Researcher: The target is a putative AsnC family transcriptional regulator from Ignicoccus.

Target sequence: MWVARVALAIVLINTEIGGELDVFEKLKSIKAVREAYITYGTFDIVAKIESPTLSEIQKVVNEIRNLKGVRSTLTLIAVEGKHFQR

Starting minibinder sequence: DEEEYSEEEYDYEIKFGDKTFYIPSSNEDELFRLIVDFVNQGGGSAEDLFEYLKEYFKNSKIIFIN

Modeller: Structures and outcomes here are computed, not measured, with each change judged from the predicted interface.

Researcher: What does K15Y/E28S do, in the binder's first strand and first helix?

Modeller: It is predicted to be beneficial. Y15 keeps the backbone hydrogen bond to target I77 and adds side-chain packing against it. E28 sat near the like charge of target E50, whereas S28 hydrogen bonds to that residue and still touches target L8. Added packing and relieved repulsion could both help. This variant becomes the parent sequence.

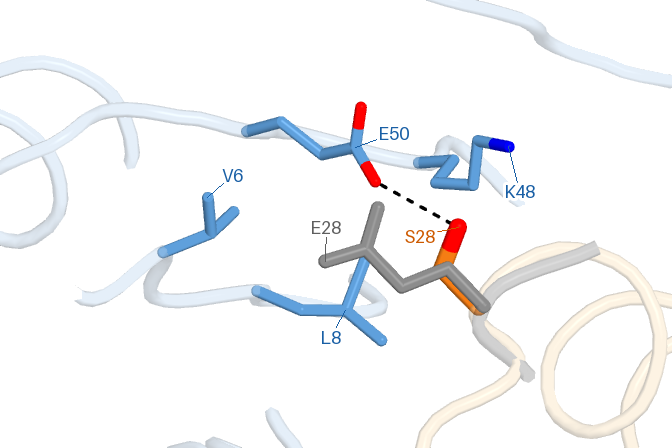
E28S near target L8, K48 and E50, with the old side chain gray, the new one orange and target residues blue. Each close-up shows one of several predicted models, with close polar atoms joined by dashes; some don't hold up in repeat predictions, and the text doesn't count them.

Researcher: And E8L/V39L, in the same strand and helix?

Modeller: That is predicted to be strongly deleterious, so the parent stays. Position 8 loses only a faint contact with target K82. L39 meets target L12, T39, F43 and V46 as valine did, but binder V36 and N40 lose their packing against the target. The larger leucine may prop the helix away, though neither replacement is tested alone.

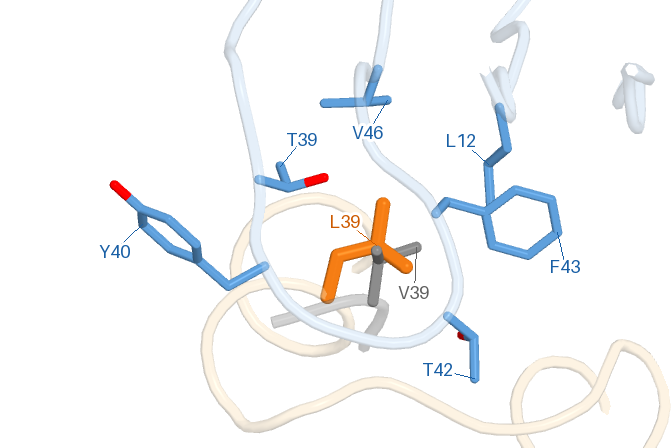
V39L among target L12, T39, F43 and V46.

Researcher: How about E7S/E8Q, where the binder's opening loop enters the strand?

Modeller: The prediction is neutral, and the parent is kept. Both glutamates only brush the target's tail. S7 loses that contact, Q8 grazes target H83 to Q85, and binder Y10 gains a backbone hydrogen bond to target H83. Neither charge seems essential in this parent.

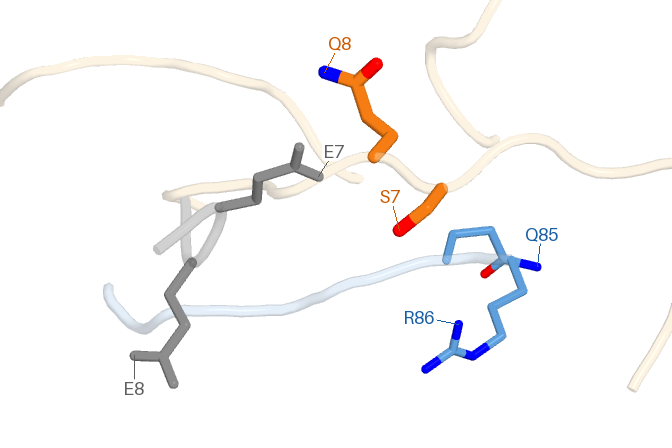
E7S/E8Q near target Q85 and R86, with the old binder laid onto the new pose.

Researcher: What about E3N/K61E, in the opening loop and third strand?

Modeller: This variant is predicted to be neutral and is not adopted. Position 3 has no lasting contact either way, and the charge reversal at 61 removes just a glancing contact with target Q85.

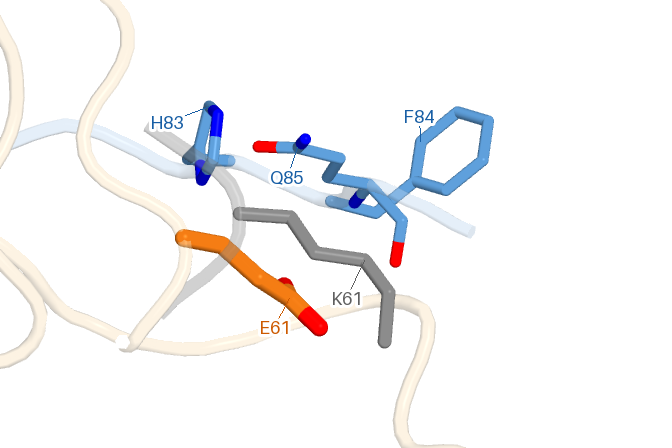
K61E near target H83, F84 and Q85.

Researcher: What happens with D11L/F32Q, in the first strand and first helix?

Modeller: The predicted effect is strongly deleterious, with no reliable bound arrangement, so we keep the parent. There, D11 hydrogen bonds to target G81 and H83, while F32 lies against target I10, E35, Y37, V46, A47 and K48. Glutamine would fill that largely nonpolar patch poorly, although L11 may share the blame.

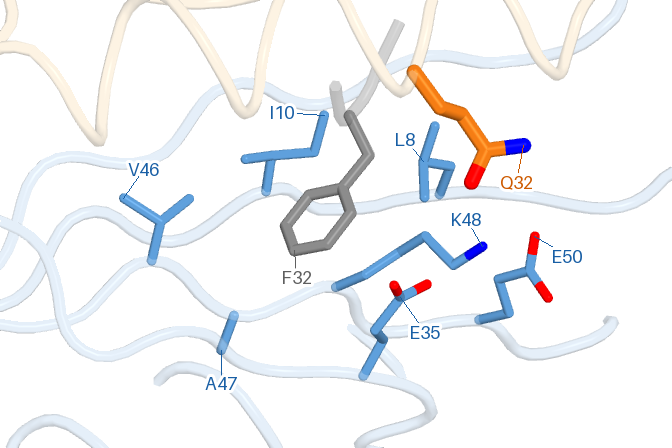
F32Q laid onto the parent's pose, near target I10, E35, V46 and K48.

Researcher: And S28T/I35K, both in the first helix?

Modeller: It is also predicted to be strongly deleterious, leaving the placement uncertain and the parent unchanged. Binder I35 rests against target I10 and L12, where burying a lysine's charge would be costly. Threonine keeps the hydroxyl that S28 offers target E50, so it seems the milder replacement, but that is an inference.

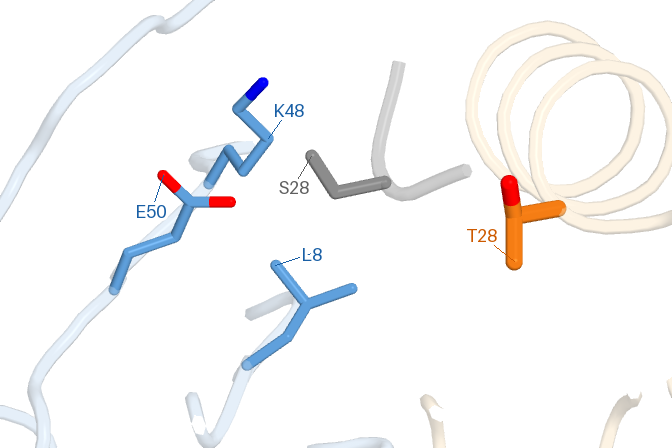
S28T laid onto the parent's pose, near target L8, K48 and E50.

Researcher: What of D11I/E13Y/Y15N, along the first strand?

Modeller: Together they are predicted to be deleterious and are dropped. Their backbone hydrogen bonds to target G81, V79 and I77 survive. However, I11 cannot hydrogen bond to the target H83 side chain, N15 loses the packing against target I77, and Y13 adds no contact. Side chains appear to matter even when strand pairing holds.

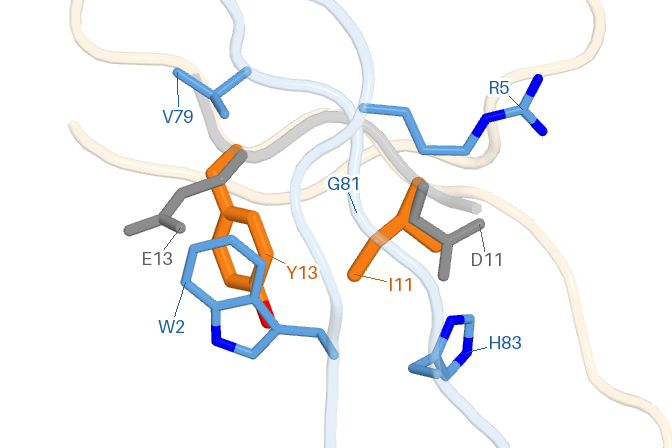
D11I/E13Y near target R5, V79, G81 and H83.

Researcher: How does E3Q/E9S fare, in the opening loop and first strand?

Modeller: It comes out neutral in the prediction, so the parent stands. Position 3 stays clear of the target. E9 only skims target G81 to H83, and S9 skims K82, so little is gained or lost.

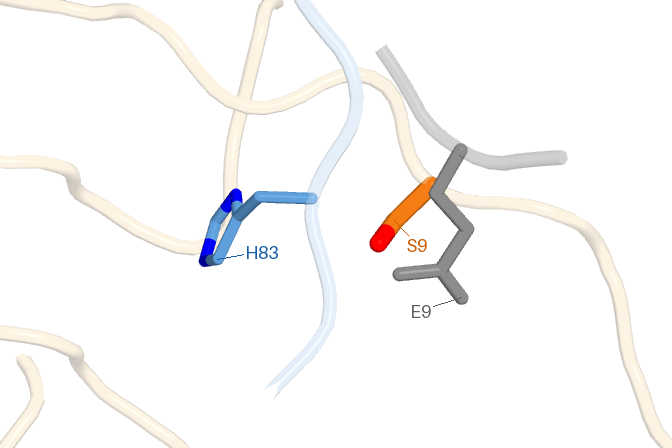
E9S near target H83.

Researcher: And E3L/D11G, in that loop and strand?

Modeller: This pair is predicted to be beneficial. L3 makes no lasting contact. G11 gives up the aspartate's contacts with target H83 but keeps the backbone bond to target G81. Elsewhere, binder F16 gains packing with target L12, and binder I35 with target L76. Glycine usually destabilizes strands, but here it may let the binder settle differently. Both replacements enter the parent sequence.

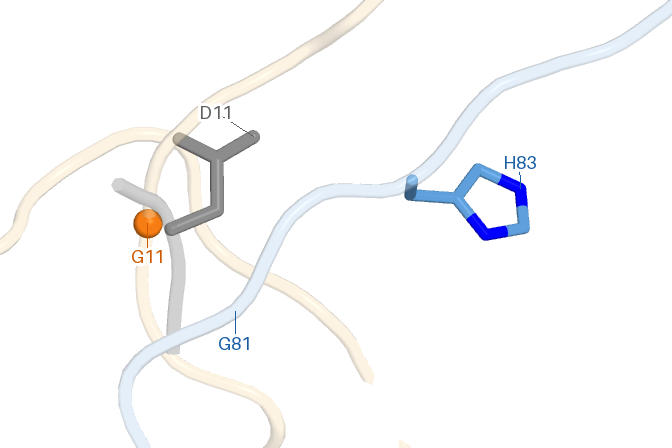
D11G beside target G81 and H83.

Researcher: What about E9D/Y15I/V39E, across the first strand and first helix?

Modeller: The variant is predicted to be deleterious and is set aside. D9 loses the backbone bond that E9 now makes to target H83, and I15 loses the packing against target I77. E39 adds hydrogen bonds to the backbone of target G41 to F43, but brings a charge beside target L12 and V46, which may cost more than those bonds return.

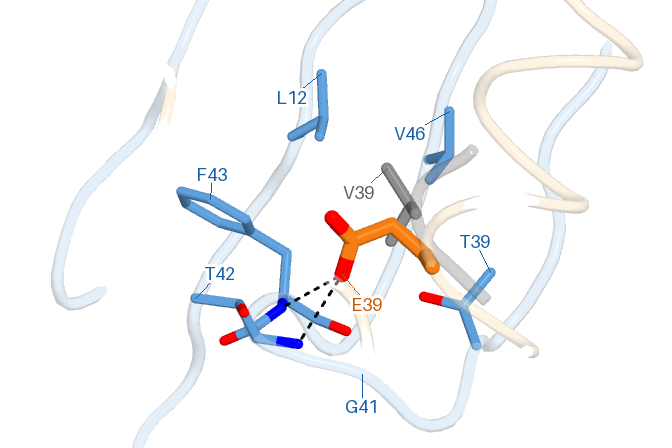
V39E among target L12, G41, T42, F43 and V46.

Researcher: And E9D/G11D/Y15K, all in the first strand?

Modeller: A deleterious effect is predicted, so the parent remains. D11 forms a salt bridge with target K82, but D9 loses its hold on target H83, and K15 keeps only the backbone bond to target I77. Every variant that removes Y15 has fared worse, which suggests its ring is useful, though other replacements always accompany it.

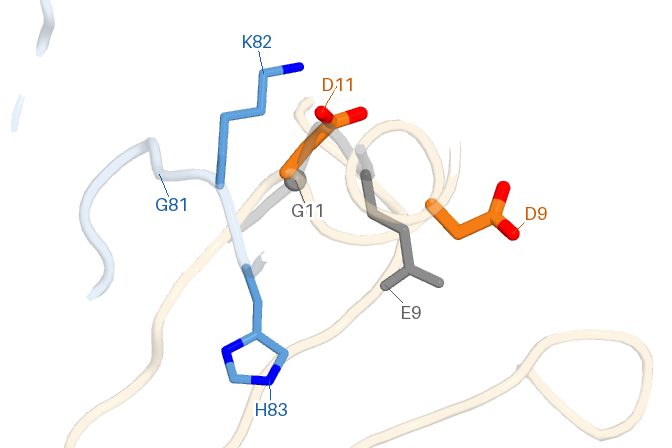
E9D/G11D near target G81, K82 and H83.

Researcher: What does Y5E/E13S/G44S do, in the opening loop, first strand and loop after the first helix?

Modeller: It is predicted to be beneficial. Position 5 stays off the target. S13 keeps the backbone bond to target V79 and adds a hydrogen bond to target H83. S44 nestles against target T42 and F43, which glycine hardly reached, and binder Y10 gains a hydrogen bond to target R5. Small polar side chains seem to suit both sites, but the credit cannot be divided. All three join the parent sequence.

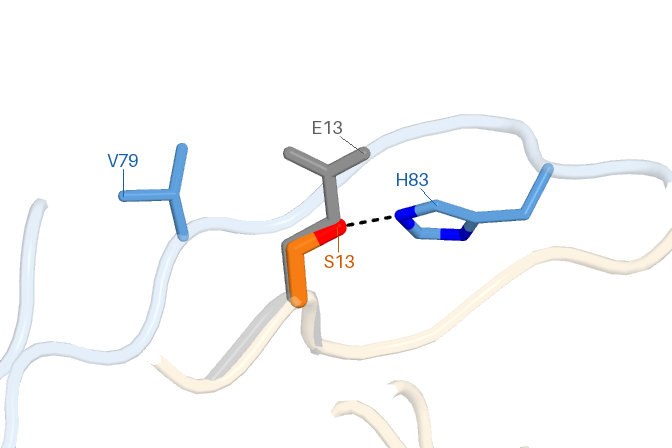
E13S beside target V79 and H83.

Researcher: How about E4S/E8F/S26K, in the opening loop, first strand and loop before the first helix?

Modeller: The prediction is deleterious, and we retain the parent. Position 4 makes no contact either way. F8 trades a salt bridge with target K82 for packing against K82 and F84, while binder E5 takes over the bridge. K26 loses serine's contact with target E80, and binder Y10 loses target R5 and G81. Those losses may outweigh the new packing.

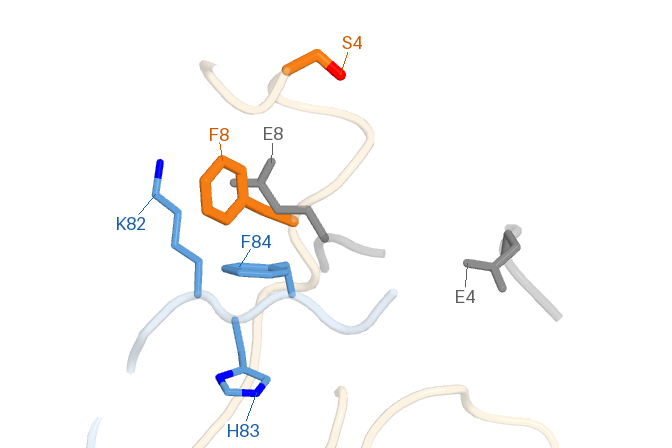
E4S/E8F near target K82, H83 and F84, with the old binder laid onto the new pose.

Researcher: And S60V/K61R, at the start of the third strand?

Modeller: These replacements are predicted to be neutral and are not carried forward. Position 60 remains away from the target. R61 lies against target Q85 as lysine did and adds a hydrogen bond, which may be worth little at this peripheral site.

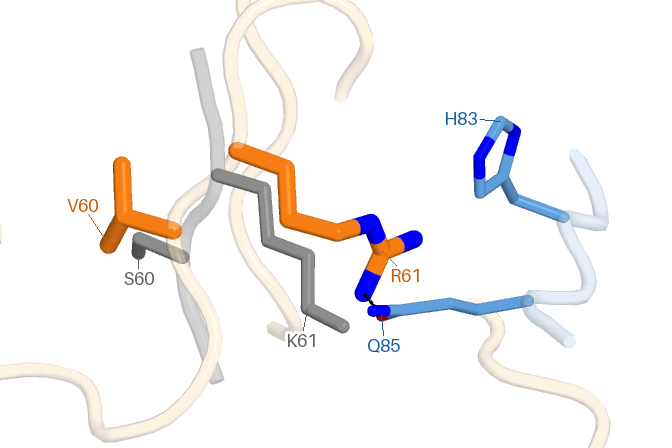
S60V/K61R near target H83 and Q85.

Researcher: What about Y10N/Y56K, in the first strand and second helix?

Modeller: That variant is predicted to be deleterious, so it is dropped. Y10 hydrogen bonds to target R5 and E80 and also rests against G81 and K82. The shorter asparagine only grazes those last two. Position 56 has no lasting target contact, so position 10 is the likelier cause, although Y56K could affect the binder's fold.

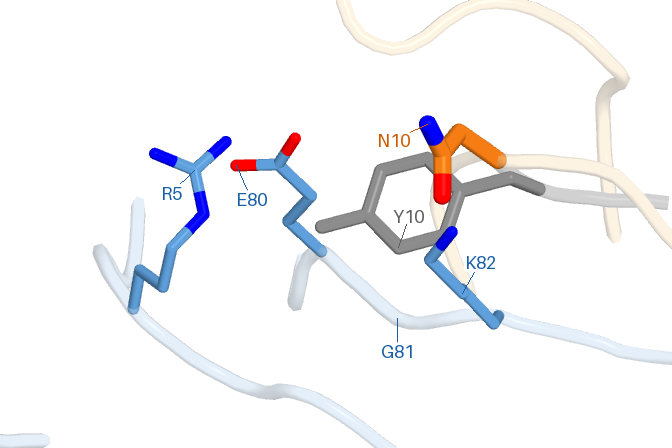
Y10N near target R5, E80, G81 and K82.

Researcher: And N40S/G43S, at the end of the first helix and the following loop?

Modeller: Deleterious again, according to the prediction, and the parent holds. N40 touches target T39 and hydrogen bonds to the backbone of target Y40, while serine seems too short to do either well. S43 keeps the backbone bond to target T42, but binder V39 loses contact with target V46.

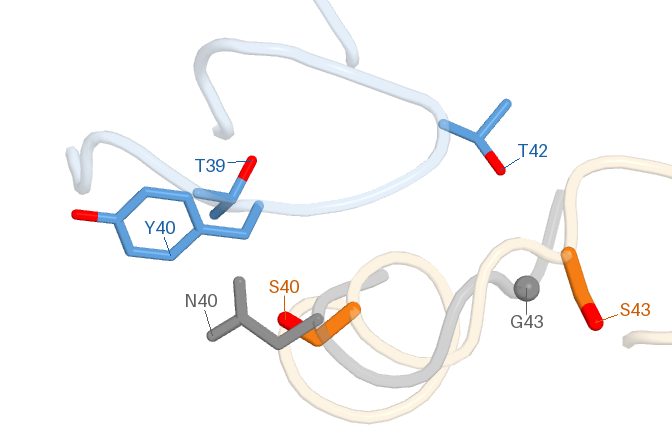
N40S/G43S beside target T39, Y40 and T42.

Researcher: What happens with F32H/G43I, in the same helix and loop?

Modeller: The pair is predicted to be strongly deleterious and is discarded. H32 keeps most of phenylalanine's neighbours and hydrogen bonds to the backbone of target V46, but puts a more polar ring on a largely nonpolar patch. I43 loses the backbone bond to target T42. Both variants at position 43 fare worse, perhaps because the turn favors glycine's flexibility.

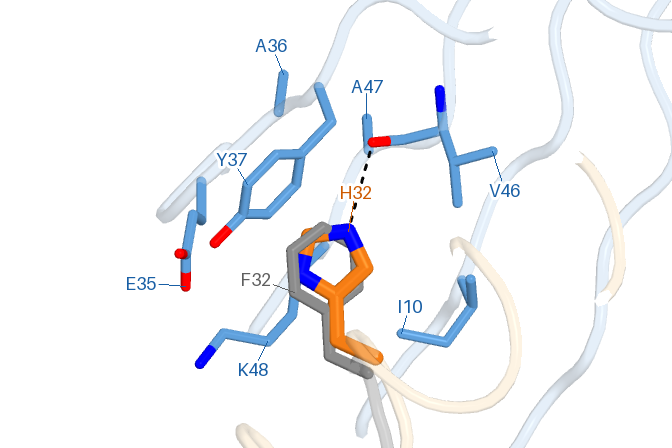
F32H among target I10, E35, Y37, V46 and K48.

Researcher: How does S44V/L49H fare, in that loop and the second helix?

Modeller: A strongly deleterious outcome is predicted, leaving the parent in place. V44 touches target L12 instead of T42 and F43, and H49 loses leucine's slight contact with target L76. Binder F16 also loses target L12 and T75. Valine may shift the loop, or histidine may disturb the binder's own packing.

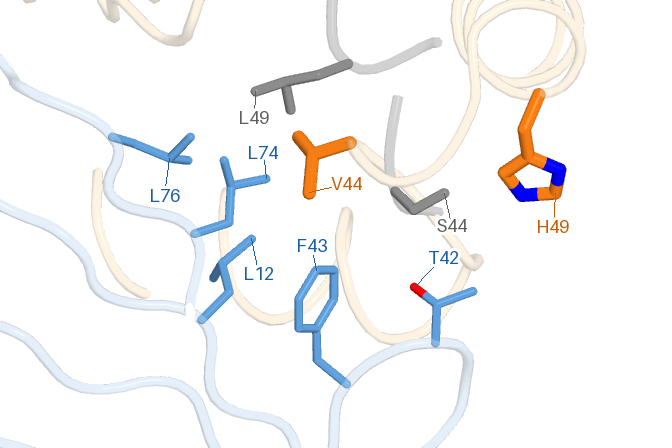
S44V/L49H near target L12, T42, F43 and L76.

Researcher: And G11D/S44G, in the first strand and that same loop?

Modeller: Restoring these starting residues is predicted to be strongly deleterious, so the parent is kept. D11 gains a salt bridge with target K82, but binder E9 loses its backbone bond to target H83, and binder Y10 loses target R5 and G81. G44 only brushes target T42 and F43. This supports keeping G11 and S44 together, without showing which matters more.

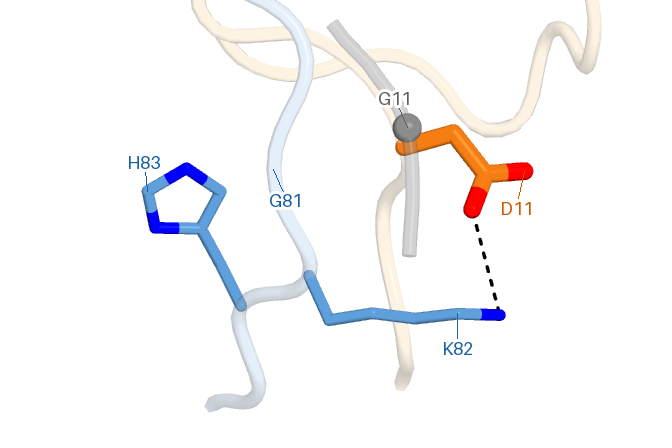
G11D beside target G81, K82 and H83.

Researcher: Which design is best overall?

Modeller: The one carrying E3L/Y5E/D11G/E13S/K15Y/E28S/G44S. It is predicted to be far better than the start and has a confidently modelled interface, though whether it really binds is unknown.

Final sequence: DELEESEEEYGYSIYFGDKTFYIPSSNSDELFRLIVDFVNQGGSSAEDLFEYLKEYFKNSKIIFIN

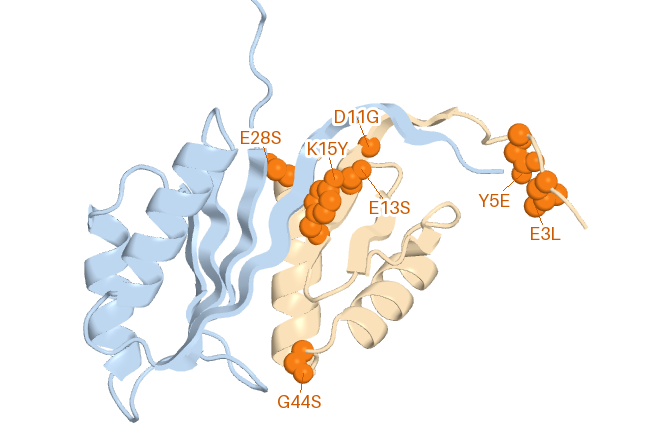
The whole final complex, with the target pale blue, the binder pale orange and side chains that differ from the start as orange spheres.

Researcher: What does this target want from a binder?

Modeller: The predictions favor a binder strand that pairs with the backbone of target I77, V79, G81 and H83. Along it, they favor tyrosine at 10 to reach target R5 and E80, glycine at 11, a small hydrogen-bonding residue at 13 and tyrosine at 15 against target I77. Nonpolar I14 and F16 cover the area around target L76.

Beside that strand, they favor a helix presenting nonpolar L31, F32, I35, V36 and a compact V39 to the patch around target I10, L12 and V46. Its polar edges suit S28 near target E50, and N40, G43 and S44 along the target loop from T39 to F43.

The predictions argue against polar or charged residues at binder positions 32, 35 and 39, extra bulk at 39, 43 or 44, and an acid facing target E50. Extra salt bridges or hydrogen bonds do not guarantee a gain. Since the replacements all came in groups, these preferences for single positions remain inferences.